# Mutational analysis of an antibody Fv against a mycolyltransferase

An arginine stands out on one helix of the target, a mycolyltransferase from Mycobacteriaceae, as a long, charged side chain among leucines and alanines. The starting antibody Fv covers this helix and reaches onto nearby strands and loops. All structures and binding changes described here are computational predictions rather than observations.

Target sequence: MLSGAPTTVSAPGVGEVTLDGATAEAYQKAGGEAALGAPTAQPQQIGDGTAVAFTNGTIYSSPSTGAHVVRGEILRAYLAAGGPTGELGFPTGEQTESGGGPTVSGGGWTSPFQNGTVSWVNKGNGVFGATVSAK

Starting design: VH: QVQLQQPGAELVKPGASVKLSCKASGYTFVLGIMNWVKQRPGQGLEWIGNIITALGEIHYNEKFKNKATLTVDTSSSTAYMQLSSLTSDDSAVYYCANRWGRPLYWGQGTLVTVSA VL: DIVMTQAAPSVPVTPGESVSISCRSSKSVVDDNVITLRYWFLQRPGQSPQLLIYRVSNRASGVPDRFSGSGSGTAFTLRISRVEAEDVGVYYCLQEEDFIFTFGAGTKLELK

Here is the predicted structure of the unmutated complex.
Amino acid sequence: MLSGAPTTVSAPGVGEVTLDGATAEAYQKAGGEAALGAPTAQPQQIGDGTAVAFTNGTIYSSPSTGAHVVRGEILRAYLAAGGPTGELGFPTGEQTESGGGPTVSGGGWTSPFQNGTVSWVNKGNGVFGATVSAK
Amino acid sequence: QVQLQQPGAELVKPGASVKLSCKASGYTFVLGIMNWVKQRPGQGLEWIGNIITALGEIHYNEKFKNKATLTVDTSSSTAYMQLSSLTSDDSAVYYCANRWGRPLYWGQGTLVTVSA
Amino acid sequence: DIVMTQAAPSVPVTPGESVSISCRSSKSVVDDNVITLRYWFLQRPGQSPQLLIYRVSNRASGVPDRFSGSGSGTAFTLRISRVEAEDVGVYYCLQEEDFIFTFGAGTKLELK
């Protein structure tokens, strides 16, 4: 269990936001404000877990999964599929390159979730699409 | 249980504005996708727009983009829609509807009556 | 822009009959890299819409199993296998694509 200290961030239009230790650690590992921007809302409770939206992504945290960043087109597809209360559940890791990477047809990025994956995949000719695979 | 609470009715004068509220309770929260829908008496359902806080996005049906303004207050789990420059054509029931996970939840609606 | 067409504005029925209500989208759901969600709602007189079916064929909690949904491509269908008096009202289809809602115009189910 990670034990990072809570961190307070001042966010324009939101005020002071306190990130719990796991969320604060994930935020810094992702590159902090330079990478994710500032919070765009106060933290939201989702069962035992939390979500904190930032300019460039959202950090989802639960006791069973830890805190993980979902961003970009994967975040969009994740939310379209119902987000953390949908079939996929909470993220279990960060996005990684898959299928030979984004320059290869069939390659791209994949993010893991409790009950599946969301991928952003090169369909050929540089045209990308989202794929949601729930188990 | 997800519940969306809306005031039952608003009586307003032409030319005025009204701000309608939709308070979420249960697991449905502002990180869901909050939609607003208009229904004139005896008529069908018409989508006004939504707000998606996690993406920082607000989408409007083009028909309503100069009529409606959508906001949220995450601290109170309340979504708002302001309707401006009211005319009799704006008299309708206005629903909020939140997609949170799998199902789509509807509020009970607010009847807005625009009367001189 | 997507257009959702419910061809029948009303369907008269006798209790115990089976009926199908159709909805056609101007855009196919077969575009497999875009998440498209399809719903059916019942609105009884004086009430808010009630979810019946989501994701084409999944029944919402508390909805009797005589309601079923199916479809693919541009068309999807609500079937009510044994209509009861409480099923009277207006049935709307909805397609959500990229968070944008498009409603059908409704089909009124009437006894008799």
């Amino acid at each position: 269990m990670l034990s990072g200290a809570p961190t307070t961030v001042s966010a324009p239009g939101v005020g002071e936001v306190t990130l719990d230790g796991a969320t604060a650690e994930a935020y810094q590992k992702a590159g902090g404000e330079a990478a994710l921007g500032a919070p765009t809302a106060q933290p939201q409770q989702i069962g035992d877990g939390t979500a904190v939206a930032f300019t460039n992504g959202t950090i989802y945290s639960s006791p069973s999964t830890g805190a993980h960043v979902v961003r970009g087109e994967i975040l969009r597809a994740y939310l379209a599929a119902g987000g953390p209360t949908g079939e996929l559940g909470f993220p279990t890791g960060e996005q990684t390159e898959s299928g030979g990477g984004p320059t290869v047809s069939g390659g791209g990025w994949t993010s893991p979730f409790q009950n599946g994956t969301v991928s952003w995949v090169n369909k050929g000719n540089g045209v990308f699409g989202a794929t949601v695979s729930a188990k | 249980q997800v519940q969306l609470q809306q005031p039952g009715a608003e009586l307003v004068k032409p030319g005025a504005s009204v701000k309608l509220s939709c308070k979420a309770s249960g697991y449905t929260f502002v990180l869901g996708i909050m939609n607003w829908v208009k229904q004139r008496p005896g008529q069908g359902l018409e989508w006004i727009g939504n707000i998606i806080t996690a993406l920082g996005e607000i989408h409007y049906n083009e028909k309503f983009k100069n009529k409606a303004t959508l906001t949220v207050d995450t601290s109170s789990s309340t979504a708002y829609m302001q309707l401006s420059s009211l005319t009799s054509d704006d008299s309708a029931v206005y629903y909020c509807a939140n997609r949170w996970g799998r199902p789509l939840y509807w509020g009970q609606g607010t009847l807005v009556t625009v009367s001189a | 822009d997507i257009v959702m067409t419910q061809a029948a504005p009303s369907v008269p029925v006798t209790p115990g009959e089976s009926v199908s209500i159709s909805c056609r989208s101007s855009k196919s759901v077969v575009d497999d890299n875009v998440i498209t969600l399809r719903y059916w709602f019942l609105q009884r007189p004086g009430q808010s819409p009630q979810l019946l079916i989501y994701r084409v064929s999944n029944r919402a909690s508390g909805v009797p199993d005589r309601f079923s949904g199916s479809g693919s491509g541009t068309a999807f269908t609500l079937r009510i296998s044994r209509v009861e008096a409480e099923d009277v009202g207006v049935y709307y289809c909805l397609q959500e694509e990229d968070f944008i809602f498009t409603f059908g115009a409704g089909t009124k189910l009437e006894l008799k």

Numbering is sequential along each chain and follows no antibody scheme. Antibody residues are marked heavy or light. At the outset, heavy E57 and light D98 both form salt bridges with the arginine, target R76. Each mutant is made from the running best and compared with it.

## 1. Heavy R99Y

Heavy R99, in CDR-H3, rests against target A80 and hydrogen-bonds to the backbone of target L79 and A80. The bottom line on R99Y is poorer predicted binding, so the starting design stands. Tyrosine keeps only the bond to target A80, while heavy R102 gains contact with target T85. Arginine, with several donors on a flexible arm, probably suits the carbonyls near the helix end better.

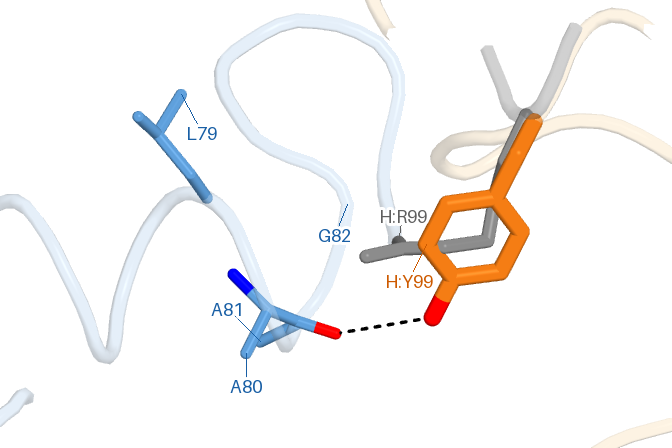
Heavy R99Y is shown with the old side chain in gray, the new one in orange and target L79, A80, A81 and G82 in blue. The close-ups each come from a single predicted structure, whose polar contacts are dashed; some don't hold up in repeat predictions, and the text doesn't count them.

## 2. Heavy T28S

Heavy T28, in CDR-H1, has no consistent contact with the target. The T28S substitution is predicted to enhance affinity and is carried forward. Serine lies against target Q44 and hydrogen-bonds to the backbone of target Q45. Losing the methyl group may let the hydroxyl approach this strand more closely.

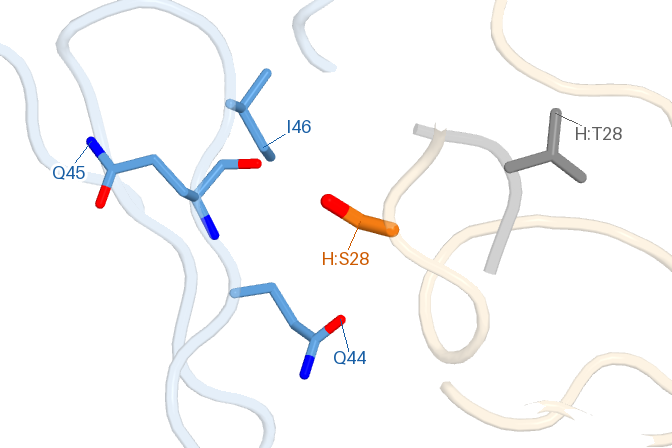
Heavy T28S appears beside target Q44, Q45 and I46, with the old antibody laid onto the new pose.

## 3. Light F99M

Light F99, in CDR-L3, covers target R76, L79 and A80. The sequence containing F99M is predicted to bind more loosely and is set aside. Methionine no longer reaches target R76. Heavy L31 also moves from target I46 to Q44, and heavy W100 leaves target T85. A flat ring seems to span this helix face better than a flexible chain.

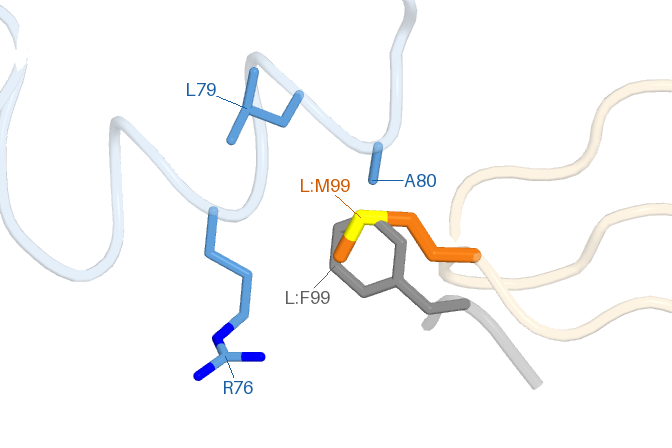
Light F99M is shown with target R76, L79 and A80.

## 4. Heavy W100H, light N33D and light I35M

In the running best, heavy W100 contacts target I46 and T85. In CDR-L1, light N33 meets target K123, G129 and A130, and light I35 meets target A77, A80, A81 and V132. On balance, predicted binding is about the same, and the mutations are not kept.

The histidine only grazes target T85, the aspartate disengages, and the methionine settles on target R76, A77 and A80. Heavy R99 and light F99 both lose their hold on target L79. New contacts elsewhere, including heavy A54 with target L79 and heavy L31 with target P84, may offset these losses.

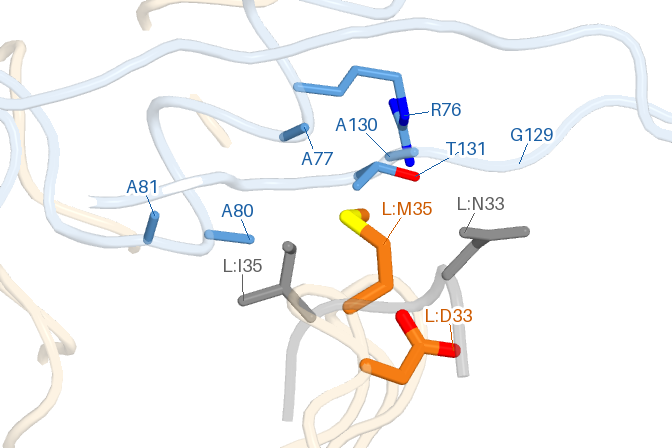
Light I35M and N33D are shown with target R76, A77, A80, A81 and G129 to T131.

## 5. Heavy S28P, light L37Y and light F99Y

Heavy S28 engages target Q44 and Q45, light L37 brushes target A80, and light F99 covers target R76, L79 and A80. Together the substitutions reduce predicted affinity and are dropped. Proline touches target Q44 and I46 but lacks serine's hydrogen bond. Both tyrosines bond to the target backbone, light Y37 at A80 and A81 and light Y99 at R76 and A80. Added hydrogen bonds thus do not guarantee a predicted gain.

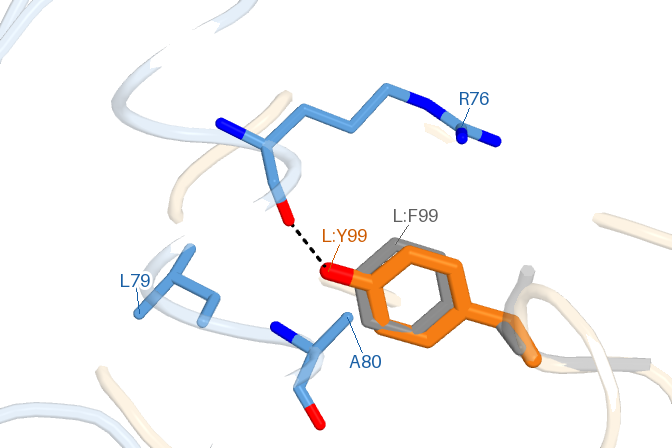
Light F99Y, one of the three mutations, is shown with target R76, L79 and A80.

## 6. Light F99Y

This mutant isolates light F99Y, adding one hydroxyl to the ring that covers target R76, L79 and A80. The sequence is predicted to bind far more loosely, so phenylalanine stays. Tyrosine again bonds to the backbone of target R76 and A80 and gives up target L79. Burying a polar group here may cost more than its bonds repay. The milder loss in mutant 5 suggests that one or both of its other mutations partly compensate.

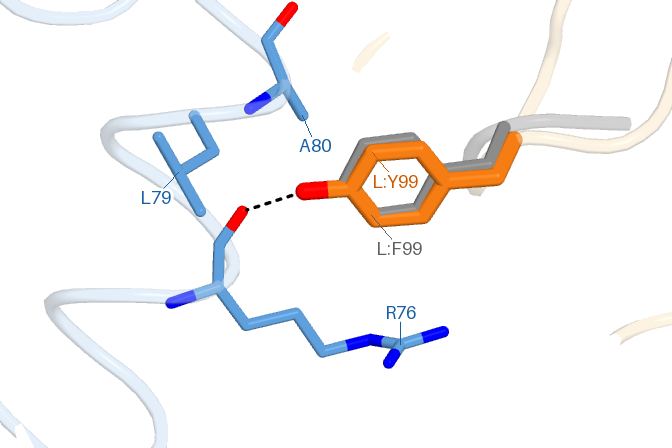
Light F99Y alone is shown with target R76, L79 and A80.

## 7. Heavy S28D

Aspartate replaces heavy S28, which contacts target Q44 and bonds to target Q45. The verdict on S28D is poorer predicted binding, and serine is retained. Aspartate only skims target A41 and Q44, and heavy L31, R99 and W100 each lose an interaction, despite some new contacts. A carboxylate cannot donate a hydrogen bond as a hydroxyl can, which may explain the decline.

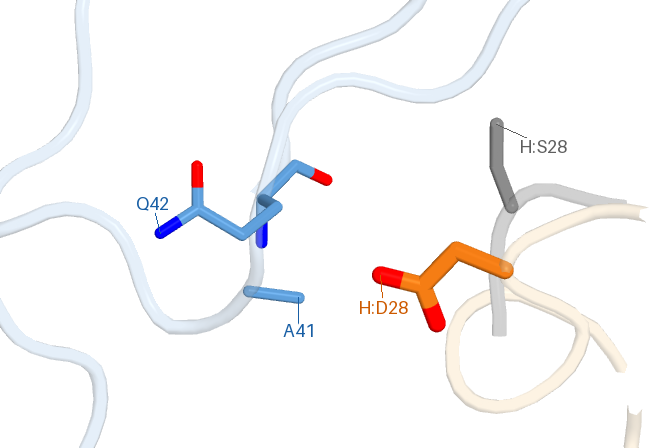
Heavy S28D appears near target A41 and Q42, with the old antibody laid onto the new pose.

## 8. Heavy A54G

Heavy A54, in CDR-H2, makes only glancing contact with target L79. The A54G substitution sharply reduces predicted affinity and is discarded. Glycine has no lasting contact, heavy R99 loses its bond to target A80, and light R55 loses its salt bridge with target E87. The local contact alone does not explain so large an effect. Glycine may loosen the loop and disturb how the Fv sits.

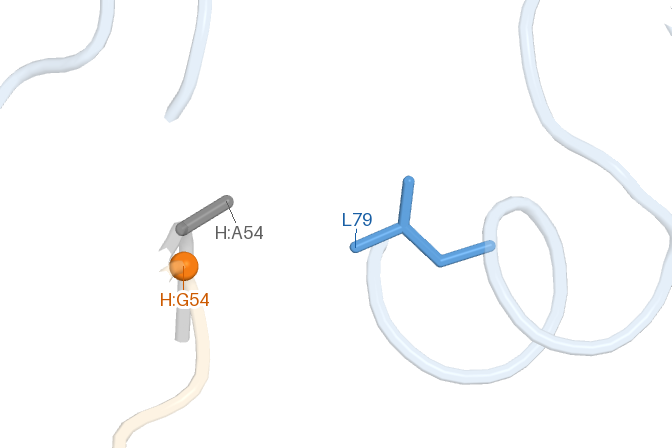
Heavy A54G is shown beside target L79.

## 9. Heavy S28R

Arginine now replaces heavy S28 at its contact with target Q44 and Q45. The sequence containing S28R is expected to bind more loosely and is not kept. Arginine makes only faint contact with target Q45, I46 and G47. Heavy L31 leaves target I46, although heavy T74 reaches target A41. The long side chain apparently cannot reproduce serine's close backbone bond.

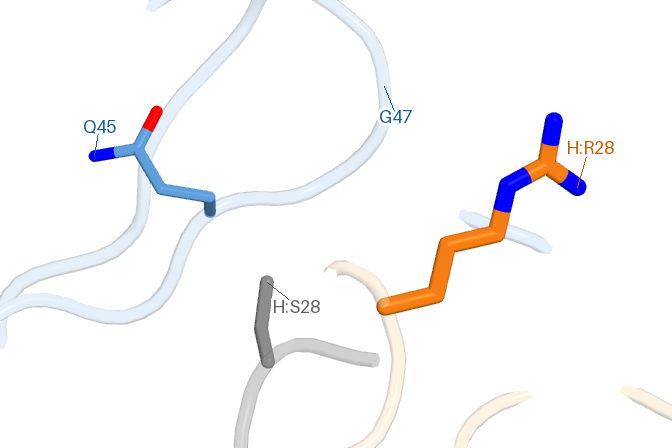
Heavy S28R appears near target Q45 and G47, with the old antibody laid onto the new pose.

## 10. Heavy S28Y, L55Y and H59N

Heavy S28 engages target Q44 and Q45. In CDR-H2, heavy L55 lies across target L75, R76 and L79, and heavy H59 brushes target R76. The net result is poorer predicted binding, leaving the running best unchanged.

Heavy Y28 lacks the backbone bond, and heavy N59 is disengaged. Heavy Y55 keeps target R76 and bonds to target E73 but abandons both leucines. Heavy R99 and light I35 also lose interactions with target A80. Any of the three mutations could be responsible.

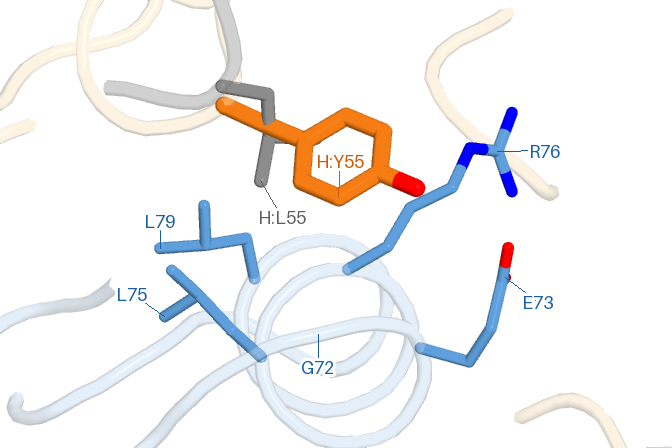
Heavy L55Y is shown with target G72, E73, L75, R76 and L79.

## 11. Heavy R102M

In the running best, heavy R102 of CDR-H3 only grazes target A81, G82 and E87. The R102M substitution enhances predicted affinity and joins T28S in the running best. Methionine fits against target A81 and G82, and light R55 makes closer contact with target E87. An uncharged side chain probably suits these small residues at the helix end better than an arginine without a firm salt bridge.

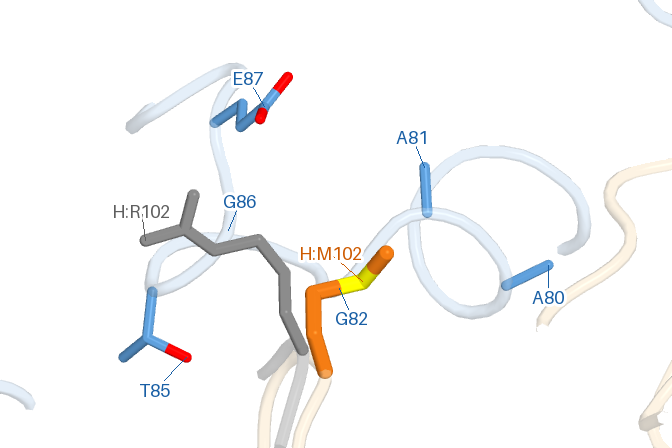
Heavy R102M is shown with target A80 to G82 and T85 to E87.

## 12. Heavy R99F, heavy G101R and light D98H

Heavy R99 bonds to the backbone of target A80, heavy G101 lightly touches target G82 and T85, and light D98 pairs with target R76. The sequence containing all three mutations is predicted to bind far more loosely and is rejected. Its placement on the target is too uncertain for new contacts to be described. Removing two polar anchors while enlarging a glycine is a plausible cause, but the effects cannot be separated.

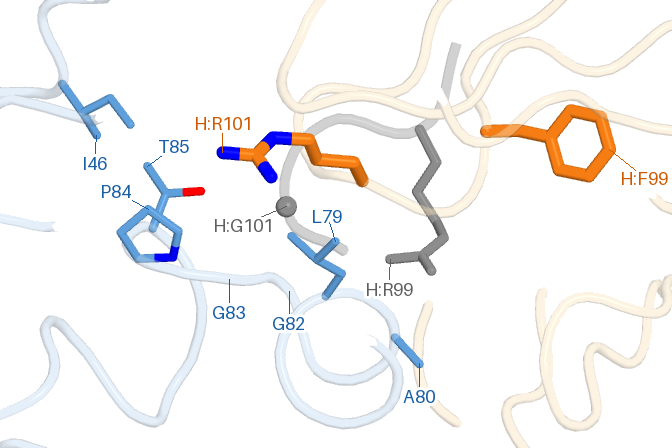
Heavy G101R and R99F are drawn with target I46, L79, A80 and G82 to T85.

## 13. Heavy S28D, L31Y and L55H

Heavy S28 engages target Q44 and Q45, heavy L31 rests on target I46, and heavy L55 spans target L75, R76 and L79. The bottom line is much poorer predicted binding, and none of the mutations is kept.

The aspartate scarcely reaches target Q44, the histidine retains only target R76, and heavy F29 loses its backbone bond to target Q44. The tyrosine contacts target Q44, A51 and A53, bonding to the backbone of both alanines. S28D is already unfavorable alone, so this result says little about an aromatic ring at heavy position 31.

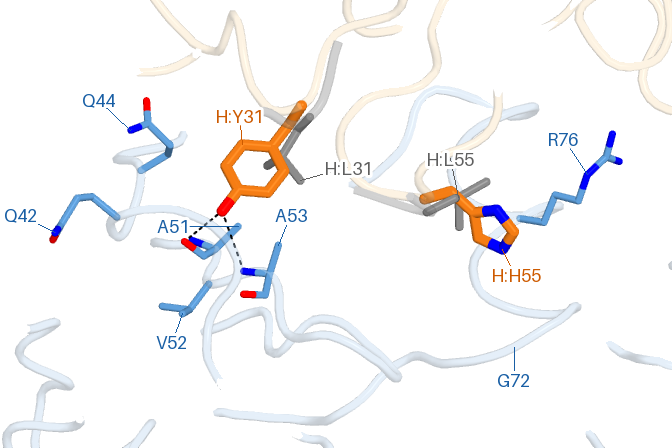
Heavy L31Y and L55H are shown with target residues including Q44, A51, A53 and R76.

## 14. Heavy G101P

Heavy G101 has marginal contact with target G82 and T85. The G101P substitution is roughly neutral with respect to predicted affinity and is not adopted. The pose shifts, and proline meets target Q44. Heavy S28 loses its bond to target Q45, and heavy F29 and V30 lose interactions with target Q44. In apparent compensation, the heavy S28 backbone bonds to target Q44, and heavy L31 reaches target Q44 and A53.

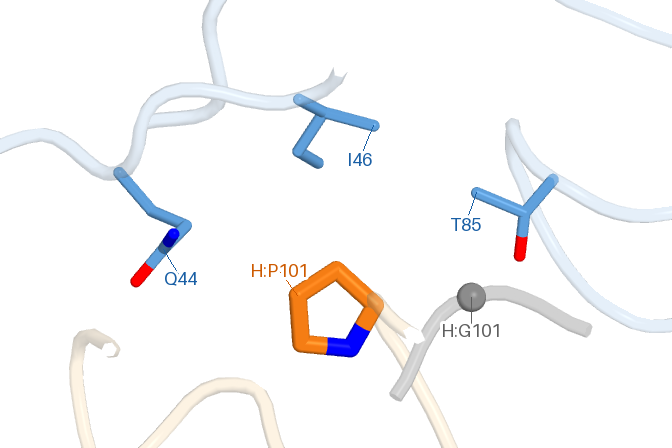
Heavy G101P appears with target Q44, I46 and T85, with the old antibody laid onto the new pose.

## 15. Heavy S28I, light N33D and light F99I

Heavy S28 engages target Q44 and Q45, light N33 lies against target G129 and A130, and light F99 covers target R76, L79 and A80. This sequence is predicted to bind much more loosely and is dropped.

Heavy I28 touches target Q44 and I46 without a hydrogen bond, and heavy F29, V30 and L31 each lose an interaction with that strand. Light D33 bonds to target T131, while light I99 keeps only target A80. Weakening the strand and helix contacts together may account for the size of the loss.

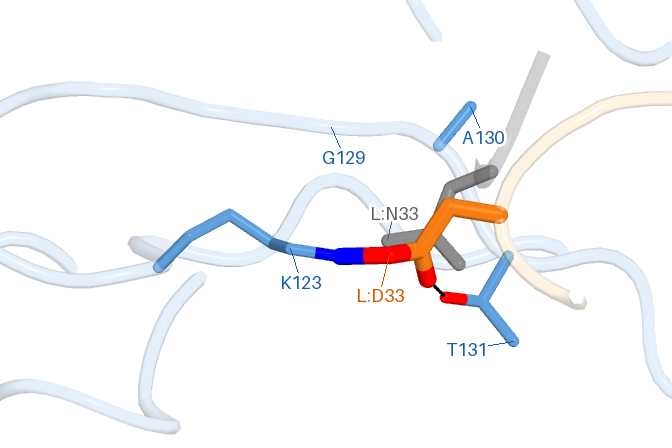
Light N33D is shown with target K123, G129, A130 and T131.

## 16. Heavy L31F, heavy W100Y and light V34L

Heavy L31 contacts target I46, heavy W100 contacts target I46 and T85, and light V34 just reaches target A130. The overall result is improved predicted binding, and all three mutations enter the running best.

Heavy F31 spreads across target Q44, I46, A51, A53, T58 and Y60. Heavy Y100 keeps target T85, and light L34 meets target V132. Light I35 gains target A81, while heavy M102 leaves target G82. The phenyl ring's broad fit against the strands is a plausible explanation, but no mutant isolates it.

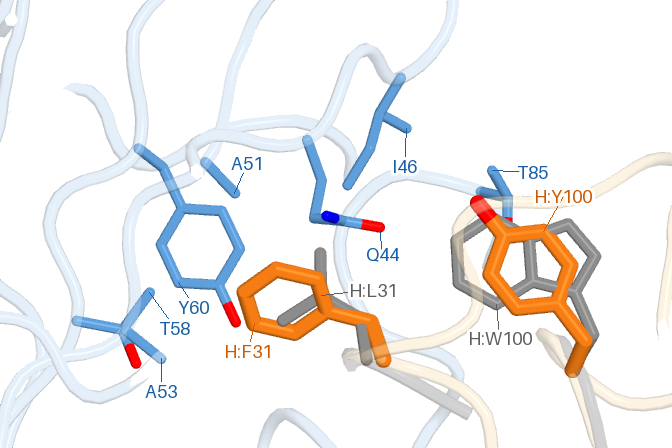
Heavy L31F and W100Y are shown with target Q44, I46, A51, A53, T58, Y60 and T85.

## 17. Heavy G101S

Heavy G101 still only brushes target G82 and T85. The G101S substitution leaves predicted affinity about the same, and glycine stays. Serine rests against target T85 and bonds to both its backbone and its side chain, but heavy Y100 loses contact with that residue. One interaction seems to replace another.

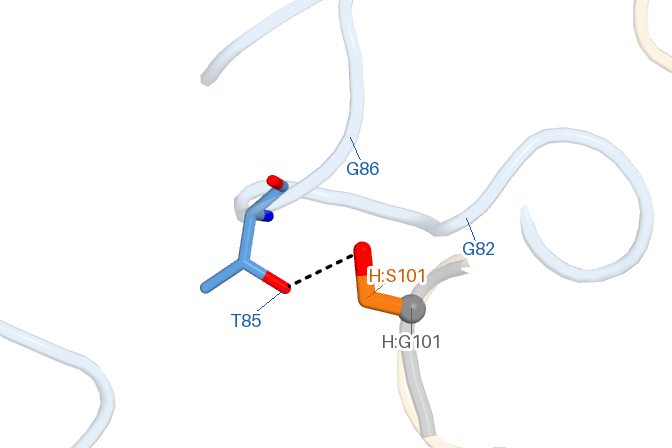
Heavy G101S is shown with target G82, T85 and G86.

## The final design and what the target favors

The overall best is mutant 16, which carries heavy T28S, L31F, W100Y and R102M together with light V34L. It is predicted to bind far better than the starting design, and its interface is modelled with confidence.

Final design: VH: QVQLQQPGAELVKPGASVKLSCKASGYSFVFGIMNWVKQRPGQGLEWIGNIITALGEIHYNEKFKNKATLTVDTSSSTAYMQLSSLTSDDSAVYYCANRYGMPLYWGQGTLVTVSA VL: DIVMTQAAPSVPVTPGESVSISCRSSKSVVDDNLITLRYWFLQRPGQSPQLLIYRVSNRASGVPDRFSGSGSGTAFTLRISRVEAEDVGVYYCLQEEDFIFTFGAGTKLELK

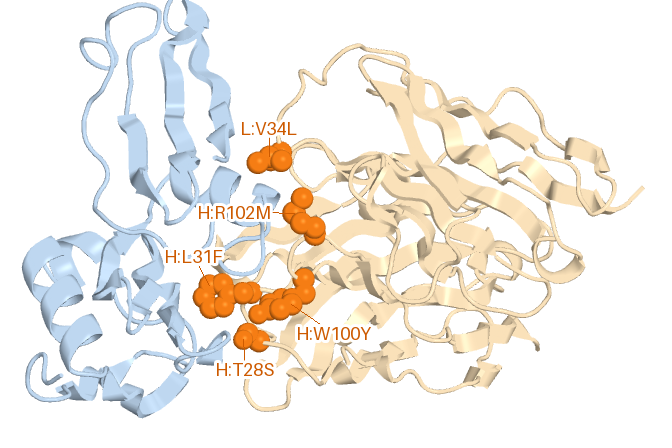
The whole final complex is shown with the target in pale blue, the antibody in pale orange and the side chains that differ from the start as orange spheres.

On the target helix, the predictions favor nonpolar cover flanked by polar anchors. Heavy L55 and light F99 cover target R76 and L79, the acidic heavy E57 and light D98 pair with target R76, and heavy R99 bonds to the backbone of target A80. Methionine is preferred to arginine at heavy position 102, beside target A81. Aliphatic light L34 and I35 extend the interface to target V132, and light R55 pairs with target E87, although no salt-bridging residue is mutated alone.

On the strands, the predictions favor a small hydrogen-bonding serine at heavy position 28, next to the backbone bonds from heavy F29 and V30 to target Q44. Aromatic heavy F31 and Y100 are favored as a set with light L34. Heavy position 101 tolerates proline or serine without gain.

The predictions argue against charged or bulky residues at heavy position 28, glycine at heavy position 54, tyrosine in place of heavy R99, and a hydroxylated or nonaromatic replacement for light F99. More broadly, they disfavor gaining hydrogen bonds at the expense of nonpolar contact with the helix.